# Mutating a nanobody against human neudesin

The target is human neudesin: GQTPRPAERGPPVRLFTEEELARYGGEEEDQPIYLAVKGVVFDVTSGKEFYGRGAPYNALTGKDSTRGVAKMSLDPADLTHDTTGLTAKELEALDEVFTKVYKAKYPIVGYTARRILNEDGSPNLDFKPEDQPHFDIKDEF

The starting nanobody, numbered sequentially rather than by an antibody scheme: QWQLVESGGGLVQAGGSLRLSCTASGRISGIKAMGWYRQTAGNEREWVAFIDSGDSTNYADSVKGRFTISRDNAKNTVYLQMNSLKPEDTAVYYCARLLGSSYLAYDLAYWGQGTPVTVSS

A model of the two together, with the target as the first chain:
Amino acid sequence: GQTPRPAERGPPVRLFTEEELARYGGEEEDQPIYLAVKGVVFDVTSGKEFYGRGAPYNALTGKDSTRGVAKMSLDPADLTHDTTGLTAKELEALDEVFTKVYKAKYPIVGYTARRILNEDGSPNLDFKPEDQPHFDIKDEF
Amino acid sequence: QWQLVESGGGLVQAGGSLRLSCTASGRISGIKAMGWYRQTAGNEREWVAFIDSGDSTNYADSVKGRFTISRDNAKNTVYLQMNSLKPEDTAVYYCARLLGSSYLAYDLAYWGQGTPVTVSS
Repeated sequence: GQTPRPAERGPPVRLFTEEELARYGGEEEDQPIYLAVKGVVFDVTSGKEFYGRGAPYNALTGKDSTRGVAKMSLDPADLTHDTTGLTAKELEALDEVFTKVYKAKYPIVGYTARRILNEDGSPNLDFKPEDQPHFDIKDEF
Repeated sequence: QWQLVESGGGLVQAGGSLRLSCTASGRISGIKAMGWYRQTAGNEREWVAFIDSGDSTNYADSVKGRFTISRDNAKNTVYLQMNSLKPEDTAVYYCARLLGSSYLAYDLAYWGQGTPVTVSS
């Protein structure tokens, strides 16, 4: 059978498992600091006054903290990707912070497995990378 | 629409005390999370103290046991009580509103102009 033509793709994307992402929670000074929102992994090292060890937002790092961002919460129960039961207002707030803070200020370094893969582990063919023209890293080909 | 105003800075001898205040004005009722930061010339701002919406607090190691953050929600005001001050505490102190309402979501932190603190030896 014929395969569909591939969708337009940018540079290769890095996949993060929960275990791999957990390495970047700001505990090691020689490591970058990462966190994920909506399954998108951002390098927040330049924001270490907020995200570094002991800093106020450190609890969001090293994991997909979508729920915490949506609820404006650092409670341990909200430090998860799970958006079940969020109100429309919380989902709107999530989209605003995602776009106006994370995409605007911090480079994307990859995506979580939940964003890139289907539940059965097969590639999610509907996946589209997020656009950040001001942080593009060009291939030197 | 709204702003944070720091006050209470000044000149103090080593071992002395100061109390800084940070008042939120405008339409914002209730303070979700607030922090104090400080900055010396030519350096990055460093986090000092943090209070969340449930009054849980945390402090940088360099100030733990000497500084206390507290909140008066009726006045939309956060305080930083600074005891046993050292020359190393000399800095401009900024308060910041951390996570908050949807319009605050455009900026995870909003800063005032700062209040200078000088601790002489």

Every structure and every effect on binding described here comes from computation, and none has been measured in an experiment.

## Design 1

What happens when the nanobody's CDR2 loop takes the mutation G54D?

Predicted binding stays just as poor. Neither the starting nanobody nor the mutant can be placed reliably on neudesin, so no contacts show what trading glycine for an acidic side chain does. The starting sequence remains the parent.

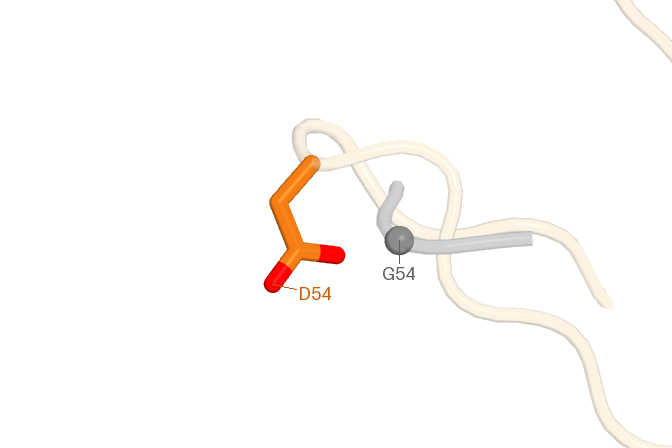
G54D, with the old residue gray and the new one orange; target residues, blue in close-ups, are too distant to be drawn here. Throughout, dashed lines are the polar contacts of just the one model drawn; the text goes by what most predictions agree on, which may be fewer bonds.

## Design 2

How does Y106S, in CDR3, affect binding?

It is expected to enhance affinity greatly. The nanobody now adopts a well-defined position, with its S106 just grazing target K105. Since serine contributes so little contact, the likely benefit is the removal of a bulky ring that kept CDR3 from settling against the target. Y106S is carried into the parent sequence.

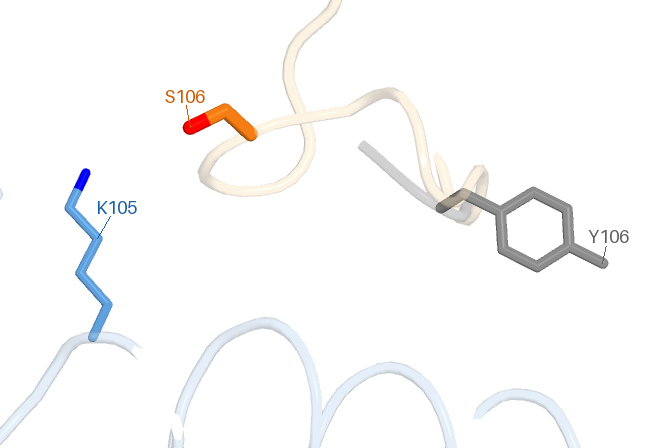
Y106S beside target K105, with the old binder overlaid on the new pose.

## Design 3

What follows from reversing a CDR3 charge with D107K?

Binding is predicted to diminish sharply. In the parent, D107 forms a salt bridge with target K105, hydrogen-bonds to target Y106 and rests against target F50, while its backbone bonds to target Y57. The mutant has no dependable placement, plausibly because lysine turns the attraction to K105 into repulsion. The parent keeps D107.

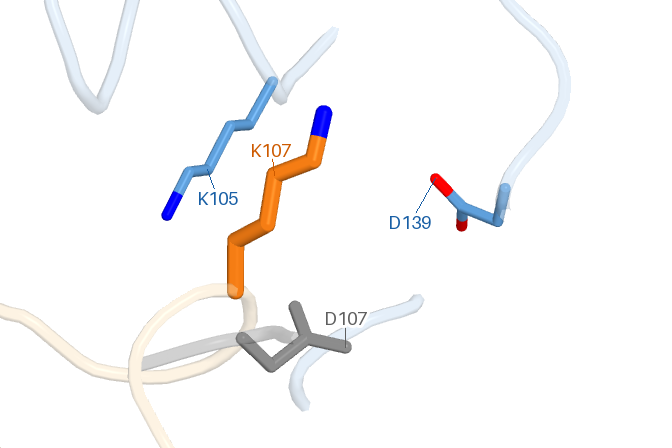
D107K with target K105 and D139, the old binder overlaid on the new pose.

## Design 4

How does K32Y in CDR1 fare alongside L99F and L108M in CDR3?

The combination is expected to reduce affinity greatly and is dropped. The parent's K32 only skims target K71 and M72, but its leucines are well engaged: L99 lies against target Y57, M72 and L74, and L108 against target Y57, V97 and V101. The mutant no longer docks convincingly. Both leucine replacements are hydrophobic, so shape may matter here, although K32Y could also be responsible.

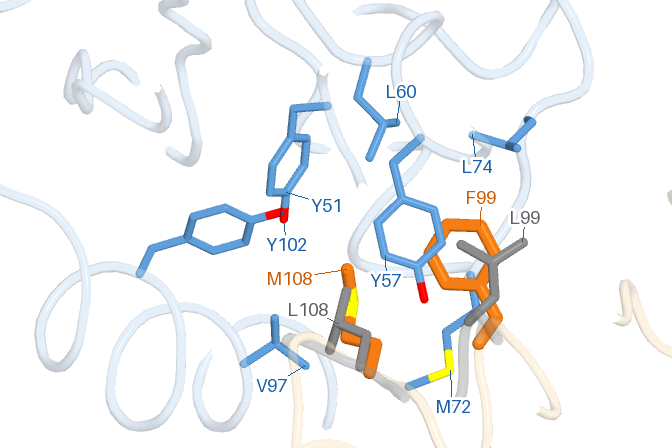
L99F and L108M among target Y51, Y57, L60, M72, L74, V97 and Y102.

## Design 5

What do N58S in CDR2 and L108I in CDR3 do together?

They are predicted to diminish binding severely, so the parent sequence stands. Its N58 hydrogen-bonds to the backbone of target G54, and its L108 meets target Y57 through both side chain and backbone. The mutant's position is uncertain. Serine may not reproduce the hydrogen bond, and isoleucine, branching nearer the backbone, may fit differently, but the two effects cannot be separated.

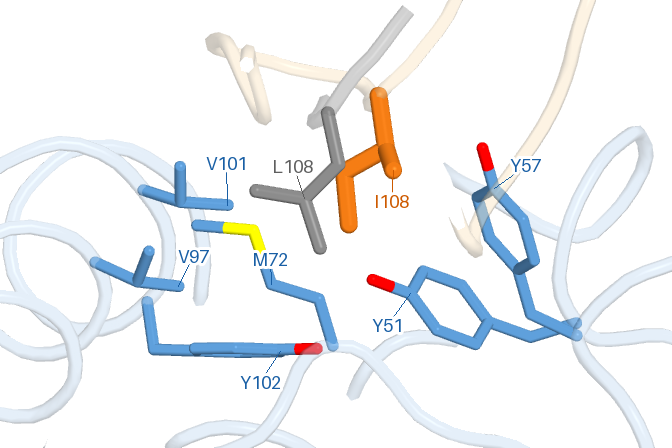
L108I with target Y51, Y57, M72, V97, V101 and Y102.

## Design 6

What is the effect of pairing N58Q with L99I?

A large reduction in affinity is expected, and neither mutation is kept. Glutamine preserves the amide that bonds to target G54 but extends it by one carbon. Isoleucine preserves the volume lying against target Y57, M72 and L74 but rearranges it. No trustworthy complex emerges, which suggests that geometry matters at one or both positions.

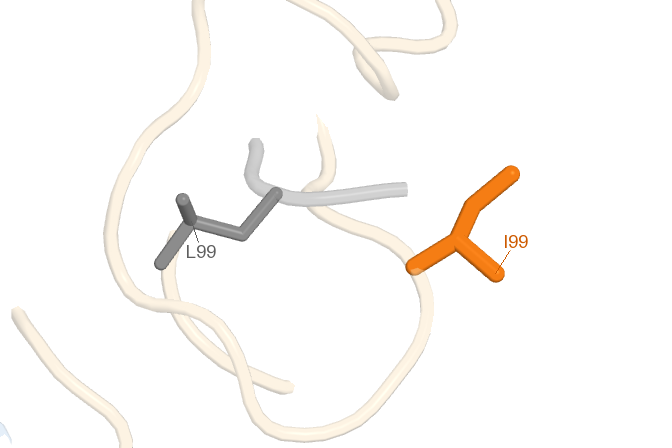
L99I, with the old binder overlaid on the new pose and no target residue near enough to draw.

## Design 7

What does N58T do by itself?

This mutation is predicted to diminish binding greatly and is discarded. Where the parent's N58 reaches the backbone of target G54, the mutant has no settled interface at all. Threonine can form hydrogen bonds, but its short, branched side chain may miss that partner or disturb CDR2. The changes at position 58 might therefore also account for designs 5 and 6.

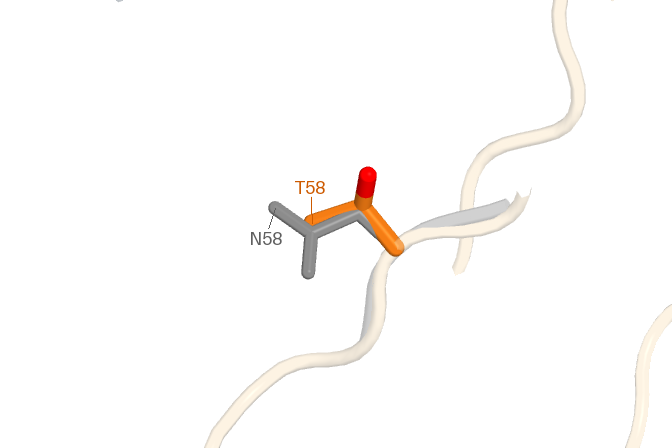
N58T, with the old binder overlaid on the new pose and no target residue within drawing range.

## Design 8

How does the nanobody respond to L98D, L99R and L108F in CDR3?

Its expected affinity is much reduced, leaving the parent sequence unchanged. The parent's three leucines gather around target Y57, with L98 also touching target P56. The mutant cannot be positioned with confidence. Burying two charges against this largely nonpolar patch is a plausible cost, while the effect of L108F cannot be read separately.

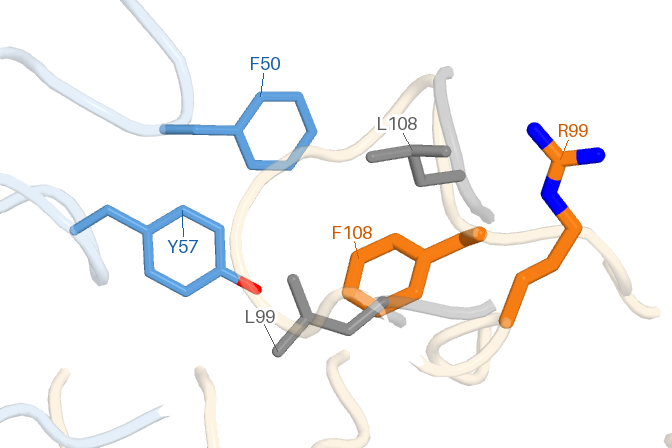
L108F and L99R with target F50 and Y57, the old binder overlaid on the new pose.

## Design 9

What results from combining N58T, L99F and L108V?

The three are predicted to diminish binding steeply, and none is retained. The parent's bond to target G54 and its leucine contacts around target Y57 give way to an ill-defined complex. Because N58T alone does comparable damage, this design says little about either hydrophobic substitution.

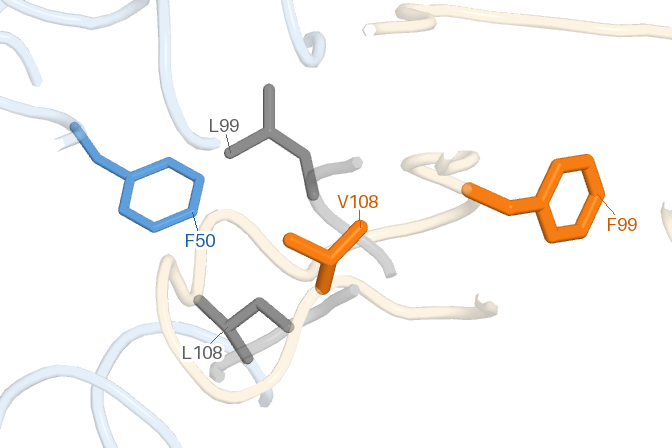
L108V and L99F with target F50, the old binder overlaid on the new pose.

## Design 10

Where do D55G in CDR2 and L98K and L99G in CDR3 lead?

They are expected to reduce affinity heavily and are set aside. The parent's D55 has no lasting contact, whereas its L98 and L99 together cover target P56, Y57, M72 and L74. The mutant finds no reliable binding mode. Charging one hydrophobic position and stripping the side chain from the next seems the likeliest cause, though neither change is isolated.

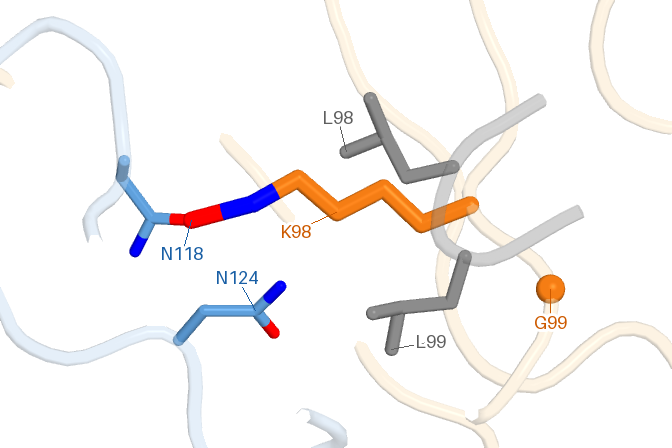
L99G and L98K with target N118 and N124, the old binder overlaid on the new pose.

## Design 11

What if CDR3 takes two more leucines, through A105L and D107L?

Predicted binding is greatly diminished, so the parent sequence stays. Its A105 only brushes target V101, but its D107 has polar partners in target K105 and Y106. Leucine can bond to neither side chain, and the mutant lacks a clear docking position. Together with D107K, this suggests a need for the aspartate, although added bulk at binder position 105 may contribute.

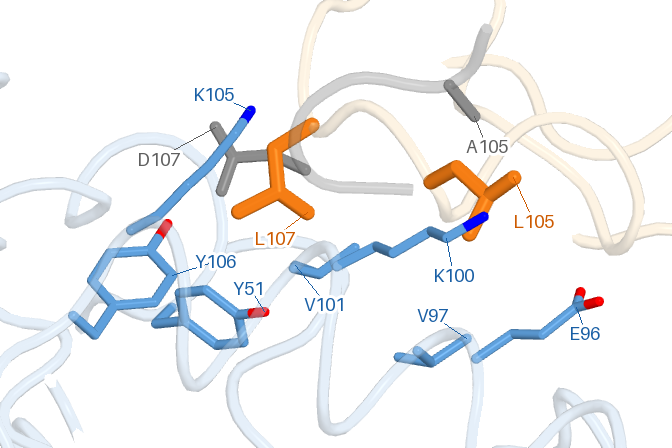
D107L and A105L with target Y51, E96, V97, K100, V101, K105 and Y106.

## Design 12

How do S56D in CDR2 and L98R and L108I in CDR3 change binding?

This set is expected to reduce affinity by a wide margin and is not adopted. The parent's S56 makes no consistent contact, while its L98 and L108 both press against target Y57. The mutant's placement is unreliable. As in designs 8 and 10, a charge at position 98 may suit target P56 and Y57 poorly, but each time other mutations accompany it.

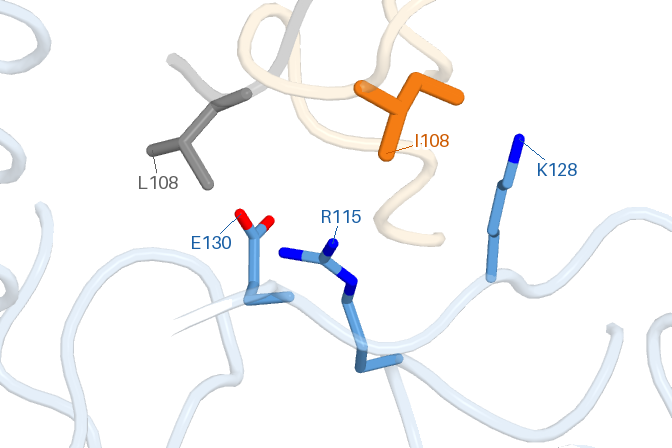
L108I with target R115, K128 and E130, the old binder overlaid on the new pose.

## Design 13

What comes of G30S, D55G and S106R, one mutation in each CDR?

They are predicted to diminish binding, and the parent sequence is retained. Binder positions 30 and 55 make no stable contact before or after. R106 lightly touches target K100, V101 and K105, where serine grazed only K105. A large, positive side chain near two lysines may be unfavorable.

Elsewhere, binder K32 gains hydrogen bonds to the backbone of target K71 and M72, but binder W47, F50 and D107 lose their packing against target E49, A55 and F50, respectively.

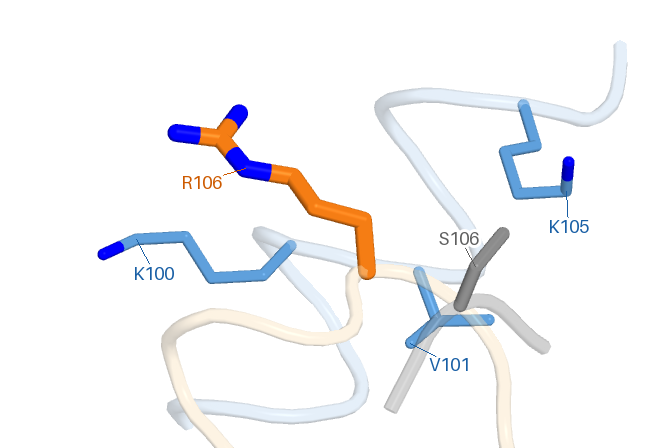
S106R beside target K100, V101 and K105.

## Design 14

How does the single CDR3 mutation Y103N fare?

Affinity is expected to be sharply reduced, so Y103 stays. Its ring lies along target E96 and K100, one helical turn apart, whereas the asparagine mutant yields no credible complex. A broad aromatic face probably covers the carbon stems of these charged residues in a way that a small amide cannot.

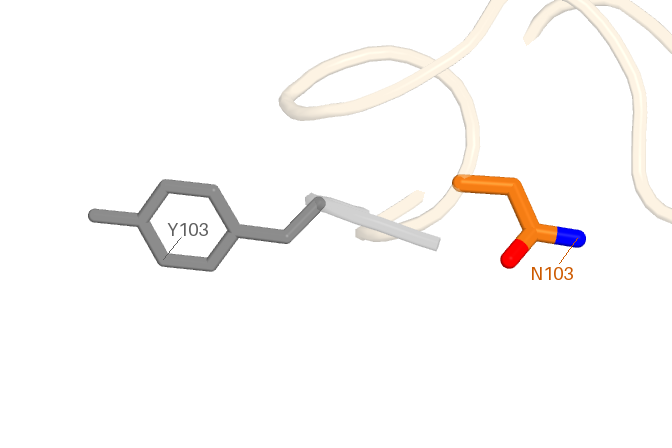
Y103N, with the old binder overlaid on the new pose and no target residue close enough to show.

## Design 15

What happens with I31V in CDR1 and L108F in CDR3?

The pair is predicted to boost binding, and both mutations enter the parent sequence. Binder residue 31 has no persistent contact in either form. F108 gives up the leucine's backbone hydrogen bond to target Y57, but still touches target Y57, V97 and V101 and also reaches M72 and Y102. Binder K32 now rests on target M72 and bonds to the backbone of K71 and M72.

The larger ring may fill this hydrophobic site more fully, although an indirect contribution from I31V cannot be excluded.

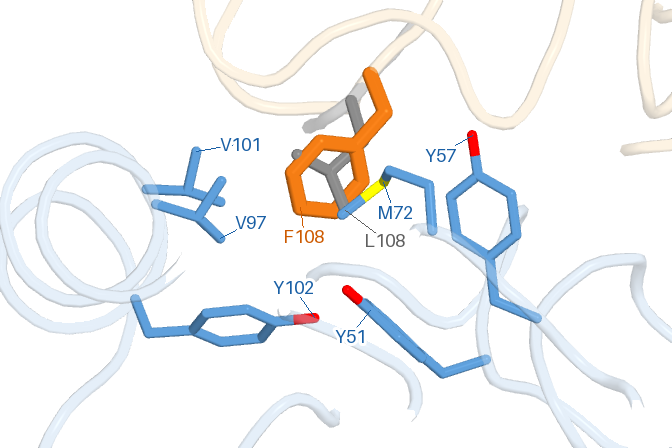
L108F among target Y51, Y57, M72, V97, V101 and Y102.

## Design 16

What do S101R, S106G and the reversion F108L, all in CDR3, produce?

Together they are expected to enhance affinity, making this the parent sequence. R101 reaches target A93, where serine had no regular partner. G106 stays in light contact with target V101 and K105 and also grazes Y106. L108 loses target Y102, keeps M72 and restores its backbone bond to Y57.

Binder Y103 gains a hydrogen bond to target E96 and contacts with V97 and V101. Meanwhile, binder N58 loses its bond to target G54, binder D61 its salt bridge with target R53, and binder A109 its contact with target F50. A closer fit of CDR3 along the helix may outweigh those losses, but no one mutation can take the credit.

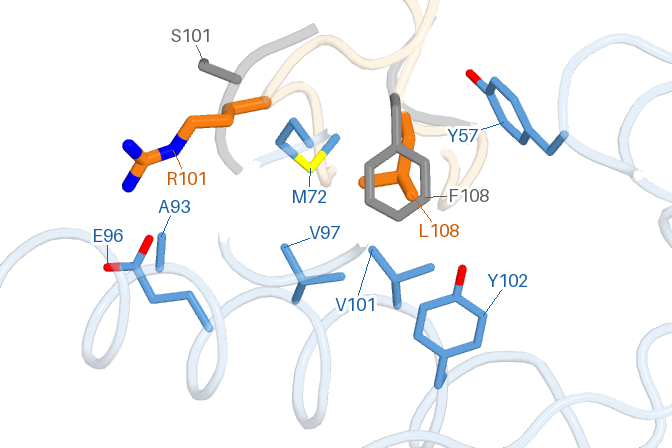
F108L and S101R with target Y57, M72, A93, E96, V97, V101 and Y102.

## Design 17

What is the result of K32I in CDR1 with R101V and Y103Q in CDR3?

Binding is predicted to diminish greatly, and the mutations are dropped. Binder residue 32 remains marginal, and binder V101 touches target M72 instead of A93. Q103 keeps the hydrogen bond to target E96 but loses the tyrosine's packing along E96, V97, K100 and V101. Binder R45 also loses its salt bridge with target E49, and binder A105 its backbone bond to target K105.

A new backbone bond between binder G106 and target K100, and renewed contact between binder A109 and target F50, do not compensate. Given Y103N, the missing ring is the leading suspect.

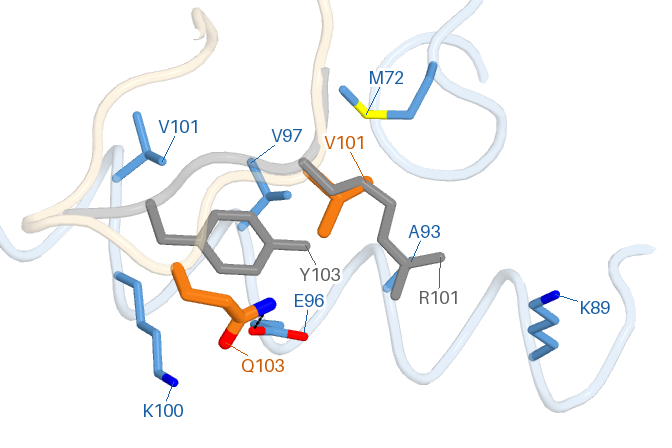
Y103Q and R101V with target M72, K89, A93, E96, V97, K100 and V101.

## What neudesin wants from a binder

Design 16 is the best overall. It carries I31V, S101R and Y106G relative to the start, and has a confidently modelled interface and far higher expected affinity.

Its sequence is: QWQLVESGGGLVQAGGSLRLSCTASGRISGVKAMGWYRQTAGNEREWVAFIDSGDSTNYADSVKGRFTISRDNAKNTVYLQMNSLKPEDTAVYYCARLLGRSYLAGDLAYWGQGTPVTVSS

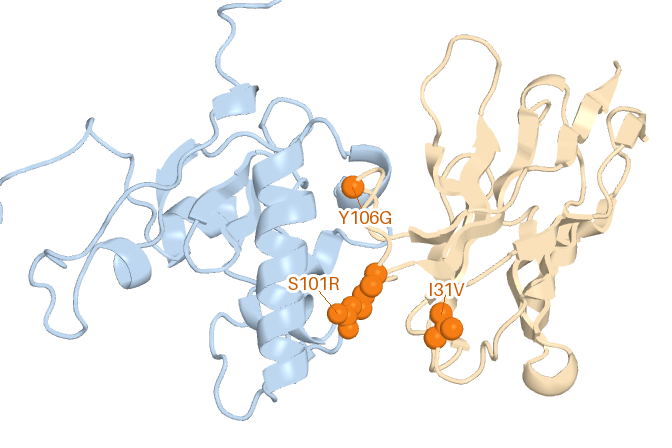
The final complex, with neudesin pale blue, the nanobody pale orange and the side chains that differ from the start as orange spheres.

The predictions favor a hydrophobic CDR3 cluster around target Y57: leucines at binder positions 98 and 99, and leucine or phenylalanine at 108. They also favor tyrosine at 103, lying along the target helix from E96 to V101, and aspartate at 107, pairing with target K105 despite the like charge of target E49 nearby. Binder position 106 does best when small, and Y106S is the only gain traced to a single mutation. V31 and R101 belong to improved designs, but their own contributions are unresolved.

Around this core, binder Y37 and W111 meet target F50, binder R45 pairs with target E49, and binder W47 and F50 cover target A55 and P56. These roles rest on the modelled structure alone, since none of these positions is mutated.

The predictions disfavor bulk at binder position 106, an amide replacing the ring at 103, and loss of the acid at 107. Charges at 98 or 99 also fare badly, though only combinations test them. Keeping N58 is prudent, since every design that replaces it is predicted to bind far more weakly, even though its hydrogen bond is absent from the final complex.